User: A tryptophan sits on one of the target's helices, among small, polar and charged neighbours. What does a nanobody need to bind there? The target is a Rap1a immunity protein domain-containing protein from Betaproteobacteria, possibly just one domain of it.

Target sequence: MKLFRIIPLIIGAVLLSQANAFAQSDLPKNDASTAALVELCKNLNDTDAQNFCFGFGEGVYQTYLANRNAKQKPSICFSSEAGTREVILQEFLAWNQSNPQFNQERAAKTLVRFFEARYPCK

Starting nanobody: QVQLQESGGGLVQPGGSLRLSCAASGRISPDYAASWFRQAPGKEREFVAVAIWNLGRTFYADSVQGRFTVSRDDAKNTVYLQMNSLKPEDTAVYYCAIRDLGSPERPERYWGQGTQVTVSA

In silico complex, binder last:
Amino acid sequence: MKLFRIIPLIIGAVLLSQANAFAQSDLPKNDASTAALVELCKNLNDTDAQNFCFGFGEGVYQTYLANRNAKQKPSICFSSEAGTREVILQEFLAWNQSNPQFNQERAAKTLVRFFEARYPCK
Amino acid sequence: QVQLQESGGGLVQPGGSLRLSCAASGRISPDYAASWFRQAPGKEREFVAVAIWNLGRTFYADSVQGRFTVSRDDAKNTVYLQMNSLKPEDTAVYYCAIRDLGSPERPERYWGQGTQVTVSA
């Protein structure tokens, strides 16, 4: 009698296996250090590394926005004079080249430090 | 304090070319970036191009990519913007700016006074 009722369970298993296939390959090493992020961002010809680099930087900024107290003065202020997100991340690479003392910090902390230094509020 | 002076603006027909110059009055940090901005009437100043010399890289706004080129002459402390295939929407006052990207605190940005570019038939 009715074998077709098992078919929905098989479809569900296929969806779970697809989600698992995307774990791991392009993530930074466990320390998530500034040096590790910079190495990924320098790989201009590696599309996966570039996508991770831009996504990470955007995620850091969006987390700052999500967690800031709107009643307090912001610490990061972009303007119409800011370049694209690509330019800003290349500015970060140039800044890091002159500031290797941050290489062992968490990349997210160093990115916020860079944004506050480069794009302060008046 | 470095002072910047732009030159080379003018009136040009659509499809024409101009080269803007940005002469600096004093020493510029070796870790600096040079940028070009523009401001059209009734609009905010917008990014056009940047050269990040300690990376050997240049970047452009999407609207000018492939038409504009930034270069420099270090012996003359001068930055250039070569503008080709000019369009009416490129009409603006063009500004150069220089910034030391190597400082861990906010470096002061140095601005020129601007040069007018007008693209019309």
């Amino acid at each position: 009698m009715k074998l077709f009722r098992i078919i929905p369970l098989i479809i569900g298993a296929v969806l779970l296996s697809q989600a698992n296939a995307f774990a791991q390959s392009d993530l930074p090493k466990n320390d998530a250090s500034t040096a590790a992020l910079v190495e990924l961002c320098k790989n201009l010809n590696d599309t996966d590394a570039q996508n991770f680099c831009f996504g990470f930087g955007e995620g850091v900024y969006q987390t700052y926005l999500a967690n800031r107290n709107a009643k307090q003065k912001p610490s990061i202020c972009f303007s119409s004079e800011a370049g694209t997100r690509e330019v800003i991340l290349q500015e970060f690479l140039a800044w890091n080249q002159s500031n290797p003392q941050f290489n062992q910090e968490r990349a997210a902390k160093t990115l916020v430090r860079f944004f506050e230094a480069r794009y302060p509020c008046k | 304090q470095v002072q910047l002076q732009e030159s080379g603006g003018g009136l040009v027909q659509p499809g024409g070319s101009l080269r803007l110059s940005c002469a600096a009055s004093g020493r510029i940090s070796p870790d600096y970036a040079a940028s070009w901005f523009r401001q059209a009437p009734g609009k905010e100043r917008e990014f056009v191009a940047v050269a990040i010399w300690n990376l050997g890289r240049t970047f452009y706004a999407d609207s000018v990519q492939g038409r504009f080129t930034v270069s420099r002459d270090d012996a003359k402390n001068t930055v250039y913007l070569q503008m080709n295939s000019l369009k009416p929407e490129d009409t603006a006052v063009y500004y150069c700016a220089i910034r030391d990207l190597g400082s861990p605190e906010r470096p002061e940005r140095y601005w020129g006074q601007g040069t007018q570019v007008t693209v019309s038939a």

Advisor: All structures and binding outcomes here are model predictions, not assay measurements. Numbering is sequential along each chain, with no antibody scheme. That tryptophan is the target's Trp95, on a helix running through Val87, Gln90, Glu91, Ala94 and Ser98. The nanobody's CDR2 and CDR3 lie against this helix, while its framework meets the target loop around Ser80 and Glu81. Each trial is compared with the working design, the best so far.

User: The first trial changes the binder's Arg99 to Trp, in CDR3. What happens?

Advisor: Predicted binding is improved, and this becomes the working design. Arginine lay against the target's Arg118, putting two positive charges together. Tryptophan keeps that contact and also reaches the target's Trp95 and Phe114, probably replacing repulsion with aromatic packing.

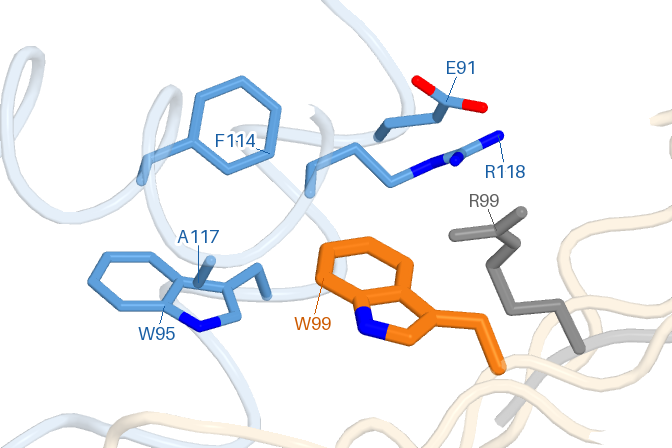
Arg99 to Trp near the target's Trp95, Phe114 and Arg118, with the old side chain gray, the new one orange and target residues blue. Throughout, dashed lines are the polar contacts of just the one model drawn; a bond that most other predictions lack is treated as absent in the text.

User: What about Leu101 to Phe, also in CDR3?

Advisor: The calculation favors it, so it is carried forward. Leucine rested on the target's Ala94 and Trp95. Phenylalanine covers both, extends to Ser98 and makes a backbone hydrogen bond to the target's Asn99. The broader ring seems to outweigh the loss of a salt bridge between the binder's Arg45 and the target's Glu81.

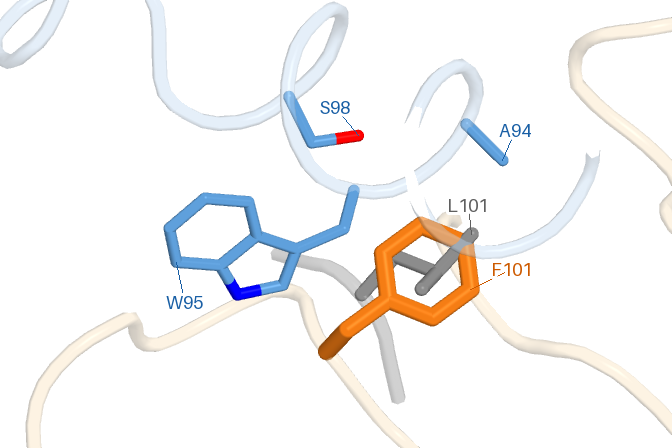
Leu101 to Phe beside the target's Ala94, Trp95 and Ser98.

User: And taking Trp99 back to Arg?

Advisor: That is predicted to be very damaging. Contact with the target's Trp95 and Phe114 disappears, the like charge returns beside Arg118, and the nanobody shifts on the target.

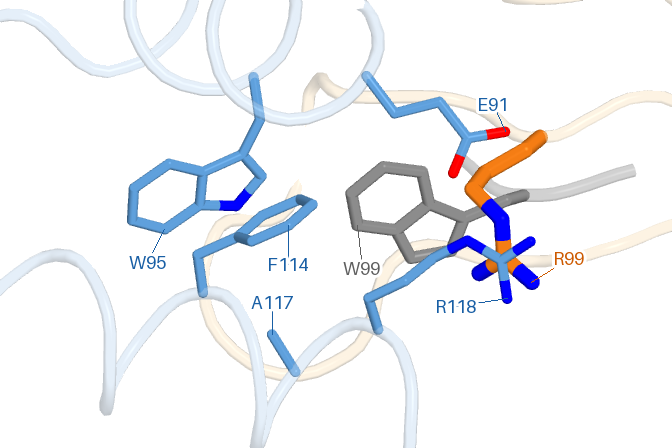
Trp99 to Arg near the target's Trp95, Phe114 and Arg118.

User: How does Arg57 to Leu fare, in CDR2?

Advisor: Predicted binding is reduced, so arginine stays. It both lies against the target's Gln90 and hydrogen bonds to it. Leucine keeps only the packing, and the missing bond may explain the decline, even though the binder's Arg45 recovers its salt bridge.

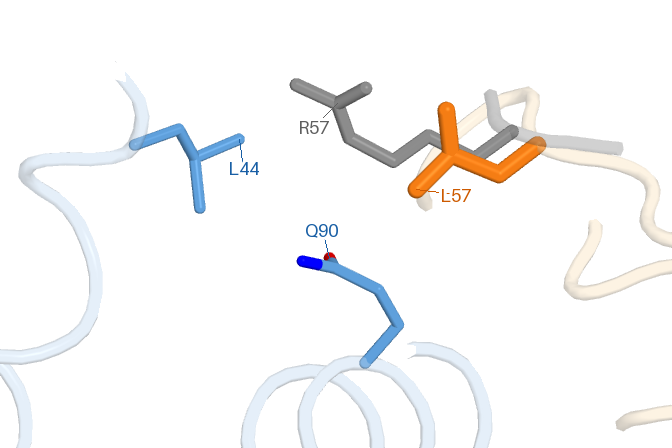
Arg57 to Leu with the target's Leu44 and Gln90.

User: What does Asn54 to Phe do in the same loop?

Advisor: It is strongly disfavored by the calculation. Asparagine hydrogen bonded to the target's Gln97, Ser98 and the backbone of Ala94. With phenylalanine, the model cannot place the nanobody reliably. A large ring may not fit this close to the helix.

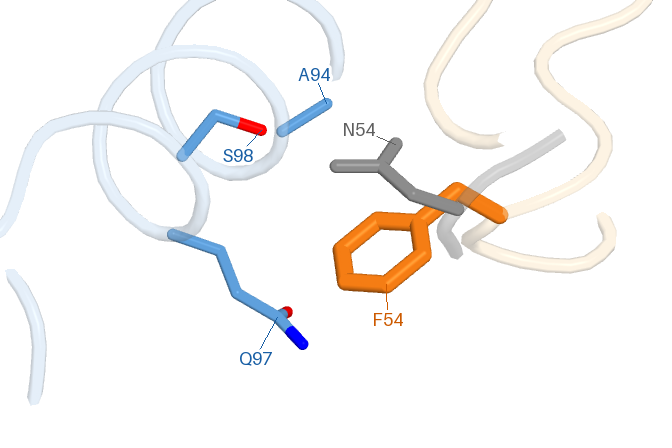
Asn54 to Phe near the target's Ala94, Gln97 and Ser98.

User: Next is Phe101 to Ser.

Advisor: Predicted binding is greatly reduced, and no dependable binding arrangement emerges. Serine is presumably too small and polar to replace a ring spread over the target's Ala94, Trp95 and Ser98.

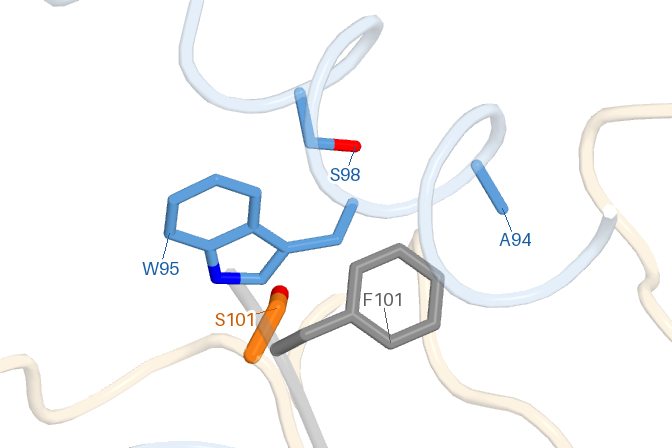
Phe101 to Ser, overlaid on the earlier pose, with the target's Ala94, Trp95 and Ser98.

User: What about Trp99 to Met?

Advisor: This mutation is predicted to be highly damaging. Methionine still touches the target's Arg118 but misses Trp95 and Phe114. Since it is uncharged, the result suggests that tryptophan does more than remove repulsion: its broad ring matters too.

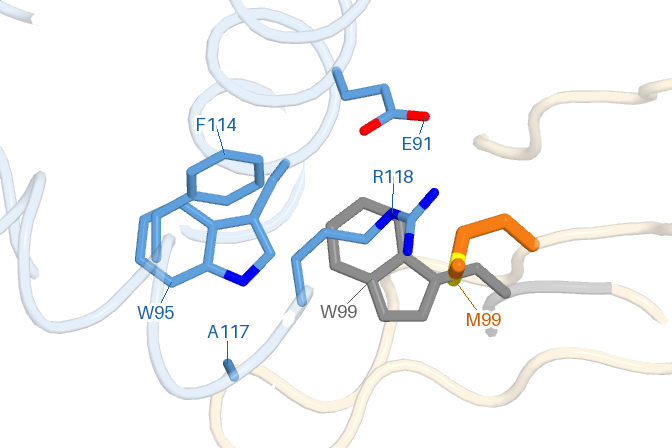
Trp99 to Met near the target's Trp95, Phe114 and Arg118.

User: Further along CDR3, how does Glu108 to Tyr do?

Advisor: It is predicted to be advantageous and joins the working design. Glutamate had no lasting contact with the target. Tyrosine hydrogen bonds to the target's Glu91 and lies against Arg118, a pairing that plausibly suits a ring tipped with a hydroxyl. The binder's Arg45 also regains its salt bridge to the target's Glu81.

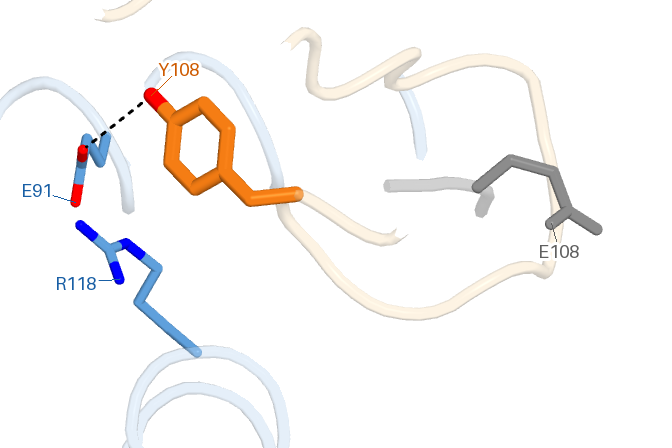
Glu108 to Tyr with the target's Glu91 and Arg118, the old binder overlaid on the new pose.

User: With that tyrosine in place, what does Trp99 to Arg do?

Advisor: The calculation again strongly disfavors it, this time finding no reliable pose. Tryptophan was in contact with the target's Glu91, Trp95, Phe114 and Arg118, and the binder's Tyr108 apparently cannot make up for its loss.

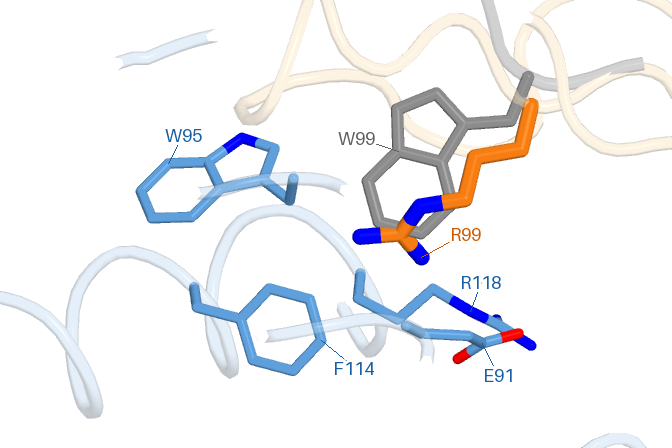
Trp99 to Arg, overlaid on the earlier pose, with the target's Glu91, Trp95, Phe114 and Arg118.

User: This trial pairs Asn54 to Ser with Leu55 to Phe, both in CDR2. What is the result?

Advisor: Predicted binding is improved, and both enter the working design. Serine gives up asparagine's hydrogen bonds and only grazes the target's Ala94 and Gln97. Phenylalanine keeps leucine's contacts with the target's Leu93 and Ala94 and trades Gln90 for Gln97. The binder's Phe101 also gains a backbone hydrogen bond to the target's Ser98. A small residue may leave room for the neighbouring ring, but this trial cannot credit either mutation alone.

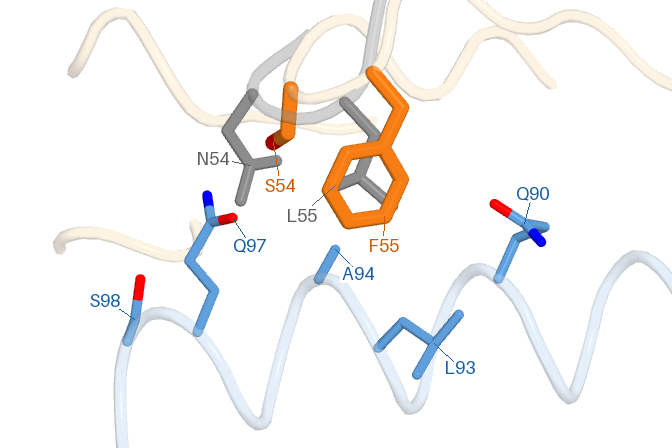
Asn54 to Ser and Leu55 to Phe along the target's Gln90, Leu93, Ala94, Gln97 and Ser98.

User: And Asp31 to Ser, in CDR1?

Advisor: Predicted binding is sharply reduced. Aspartate has no persistent target contact in the working design, and serine merely brushes the target's Gln97. The contacts do not explain this result.

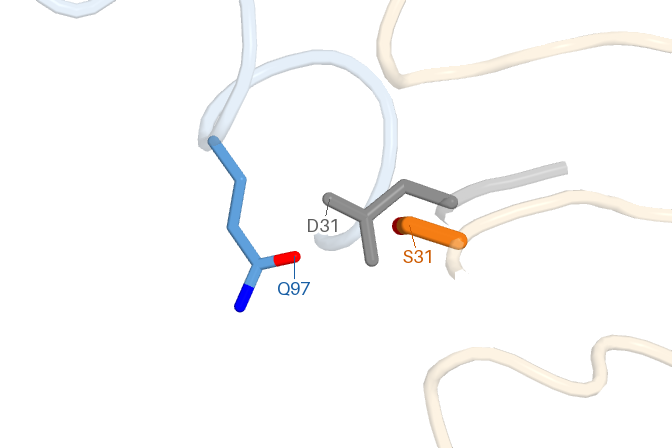
Asp31 to Ser near the target's Gln97.

User: What happens with Tyr108 to Asn?

Advisor: It is heavily disfavored by the calculation. Asparagine can form hydrogen bonds but is probably too short here, and it holds neither Glu91 nor Arg118 on the target. The binder's Phe47 also loses touch with the target's Val87.

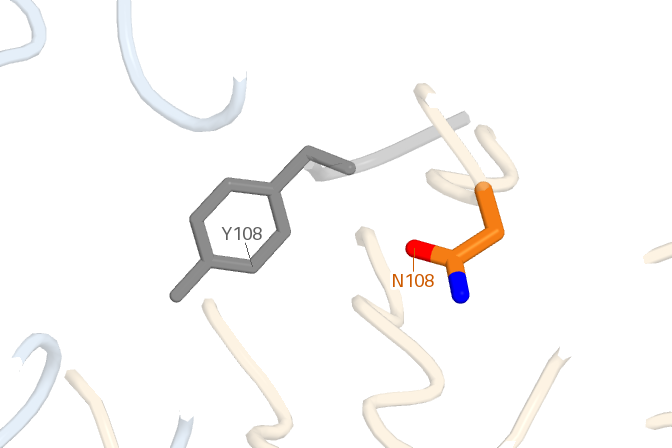
Tyr108 to Asn, the old binder overlaid on the new pose, with no target residue close enough to draw.

User: Back in CDR2, what about Ile52 to Leu?

Advisor: The swap is predicted to be very damaging. Leucine keeps isoleucine's contacts with the target's Gln90 and Glu91 and even adds Ala94, but the binder's Tyr108 loses its hydrogen bond to Glu91. The different shape may disturb the fit around that glutamate.

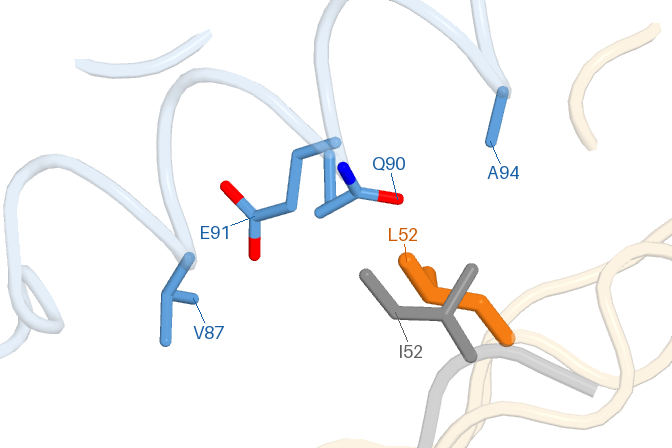
Ile52 to Leu with the target's Val87, Gln90, Glu91 and Ala94.

User: How does Phe55 to Thr fare?

Advisor: Predicted binding is much reduced. The ring covered the target's Leu93, Ala94 and Gln97, whereas threonine makes no stable contact and the nanobody shifts. This patch seems to need a larger hydrophobic side chain.

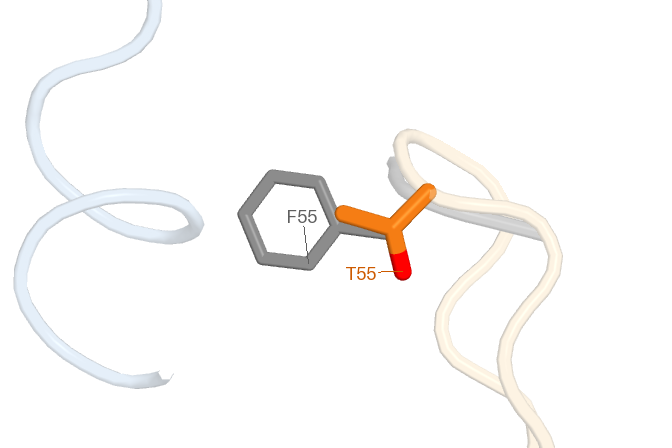
Phe55 to Thr, the old binder overlaid on the new pose, with no target residue close enough to draw.

User: And Tyr108 to Met?

Advisor: The calculation strongly disfavors it and gives no trustworthy placement. Methionine is longer than asparagine, but it has neither a hydroxyl for the target's Glu91 nor a flat ring for Arg118, which may be why length is not enough.

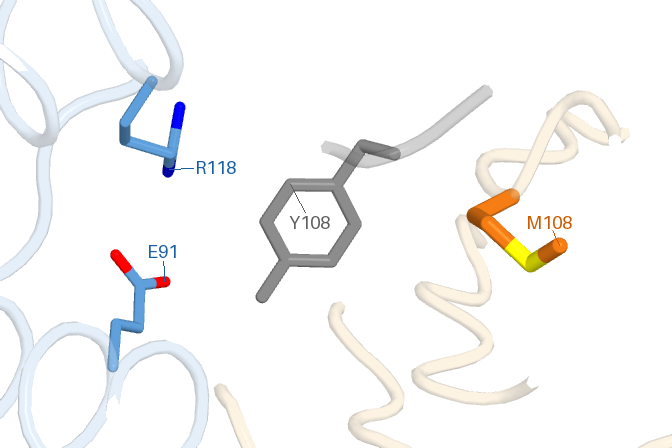
Tyr108 to Met, overlaid on the earlier pose, with the target's Glu91 and Arg118.

User: What if Phe55 to Tyr comes together with Phe101 to Leu?

Advisor: The pair is predicted to be damaging. Tyrosine keeps the packing at position 55 and adds hydrogen bonds to the target's Gln97 and Leu93 backbone. Leucine holds the target's Ala94 and Ser98 but loses Trp95, and the binder's Trp99 comes away from the target's Arg118. Lost packing may outweigh the new bonds, though the two mutations' effects cannot be separated.

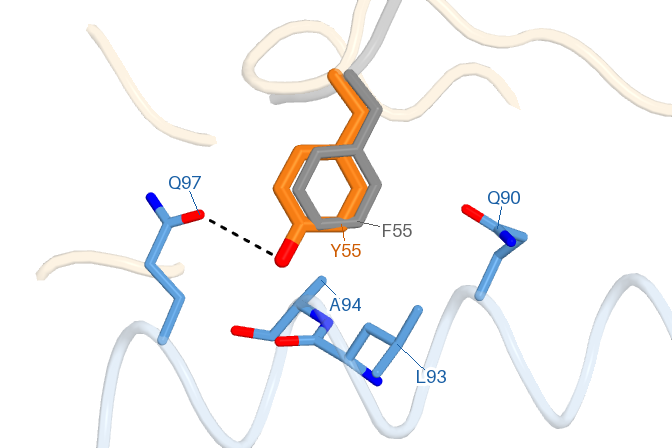
Phe55 to Tyr with the target's Gln90, Leu93, Ala94 and Gln97.

User: What does Ile52 to Thr do?

Advisor: Predicted binding is greatly reduced, with no convincing pose. Threonine branches like isoleucine but is smaller and polar, so it probably covers the target's Gln90 and Glu91 poorly. Together with the leucine result, this suggests that both shape and hydrophobic bulk count.

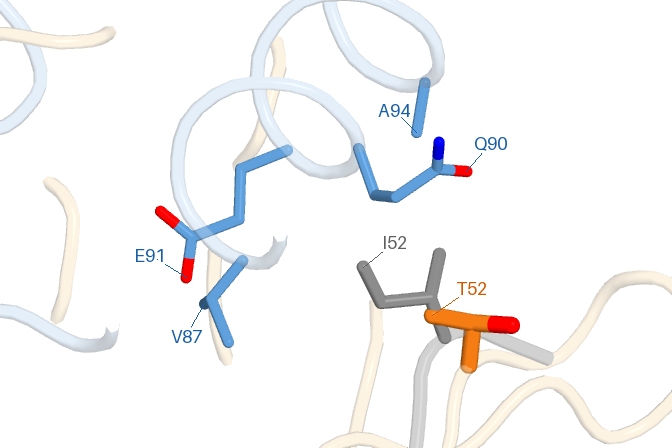
Ile52 to Thr, overlaid on the earlier pose, with the target's Val87, Gln90, Glu91 and Ala94.

User: And Phe55 to Thr combined with Phe101 to Tyr?

Advisor: The combination is strongly disfavored, and the model cannot settle on a placement. Both phenylalanines had lain along the target helix, meeting at Ala94. Threonine at 55 was already predicted to be very damaging alone, so this says little about tyrosine at 101.

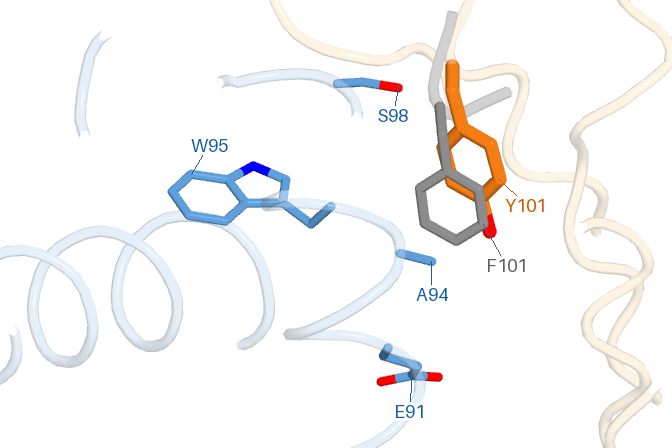
Phe101 to Tyr, overlaid on the earlier pose, with the target's Glu91, Ala94, Trp95 and Ser98.

User: Which design comes out best overall?

Advisor: The one carrying Arg99 to Trp, Leu101 to Phe, Glu108 to Tyr, Asn54 to Ser and Leu55 to Phe. Its predicted binding is greatly improved over the start, and its interface is modelled with confidence.

Final sequence: QVQLQESGGGLVQPGGSLRLSCAASGRISPDYAASWFRQAPGKEREFVAVAIWSFGRTFYADSVQGRFTVSRDDAKNTVYLQMNSLKPEDTAVYYCAIWDFGSPERPYRYWGQGTQVTVSA

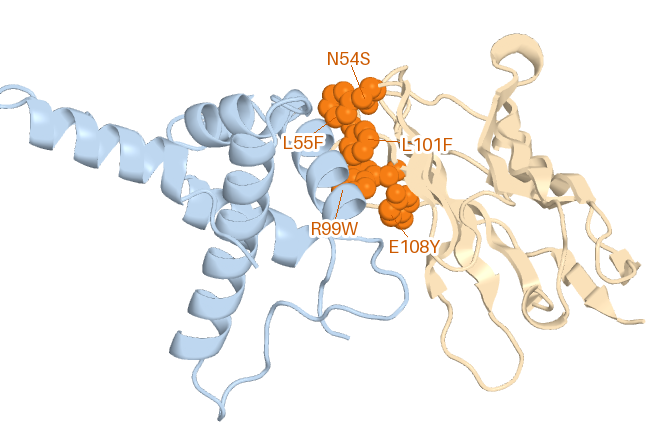
The final complex, with the target pale blue, the binder pale orange and side chains that differ from the start as orange spheres.

User: So what does this target want from a binder?

Advisor: The predictions favor aromatic side chains along the helix carrying the target's Trp95. In CDR3, that means Trp99 against the target's Trp95 and Arg118, Phe101 over Ala94 and Trp95, and Tyr108 bonding to Glu91 while resting on Arg118.

In CDR2, they favor Phe55 over the target's Leu93, Ala94 and Gln97, with a small Ser54 beside it. Ile52 suits the target's Gln90 and Glu91, and Arg57 supplies a hydrogen bond to Gln90. The binder's framework, including Phe37, Arg45 and Phe47, holds the target loop around Glu81, though no trial tests those positions.

The calculations argue against arginine or methionine at binder position 99, small polar residues at 52, 55, 101 or 108, and phenylalanine at 54. Even leucine at 52 and methionine at 108 are disfavored, so hydrophobicity alone appears insufficient. They also favor keeping the binder's Asp31, for reasons its contacts do not reveal.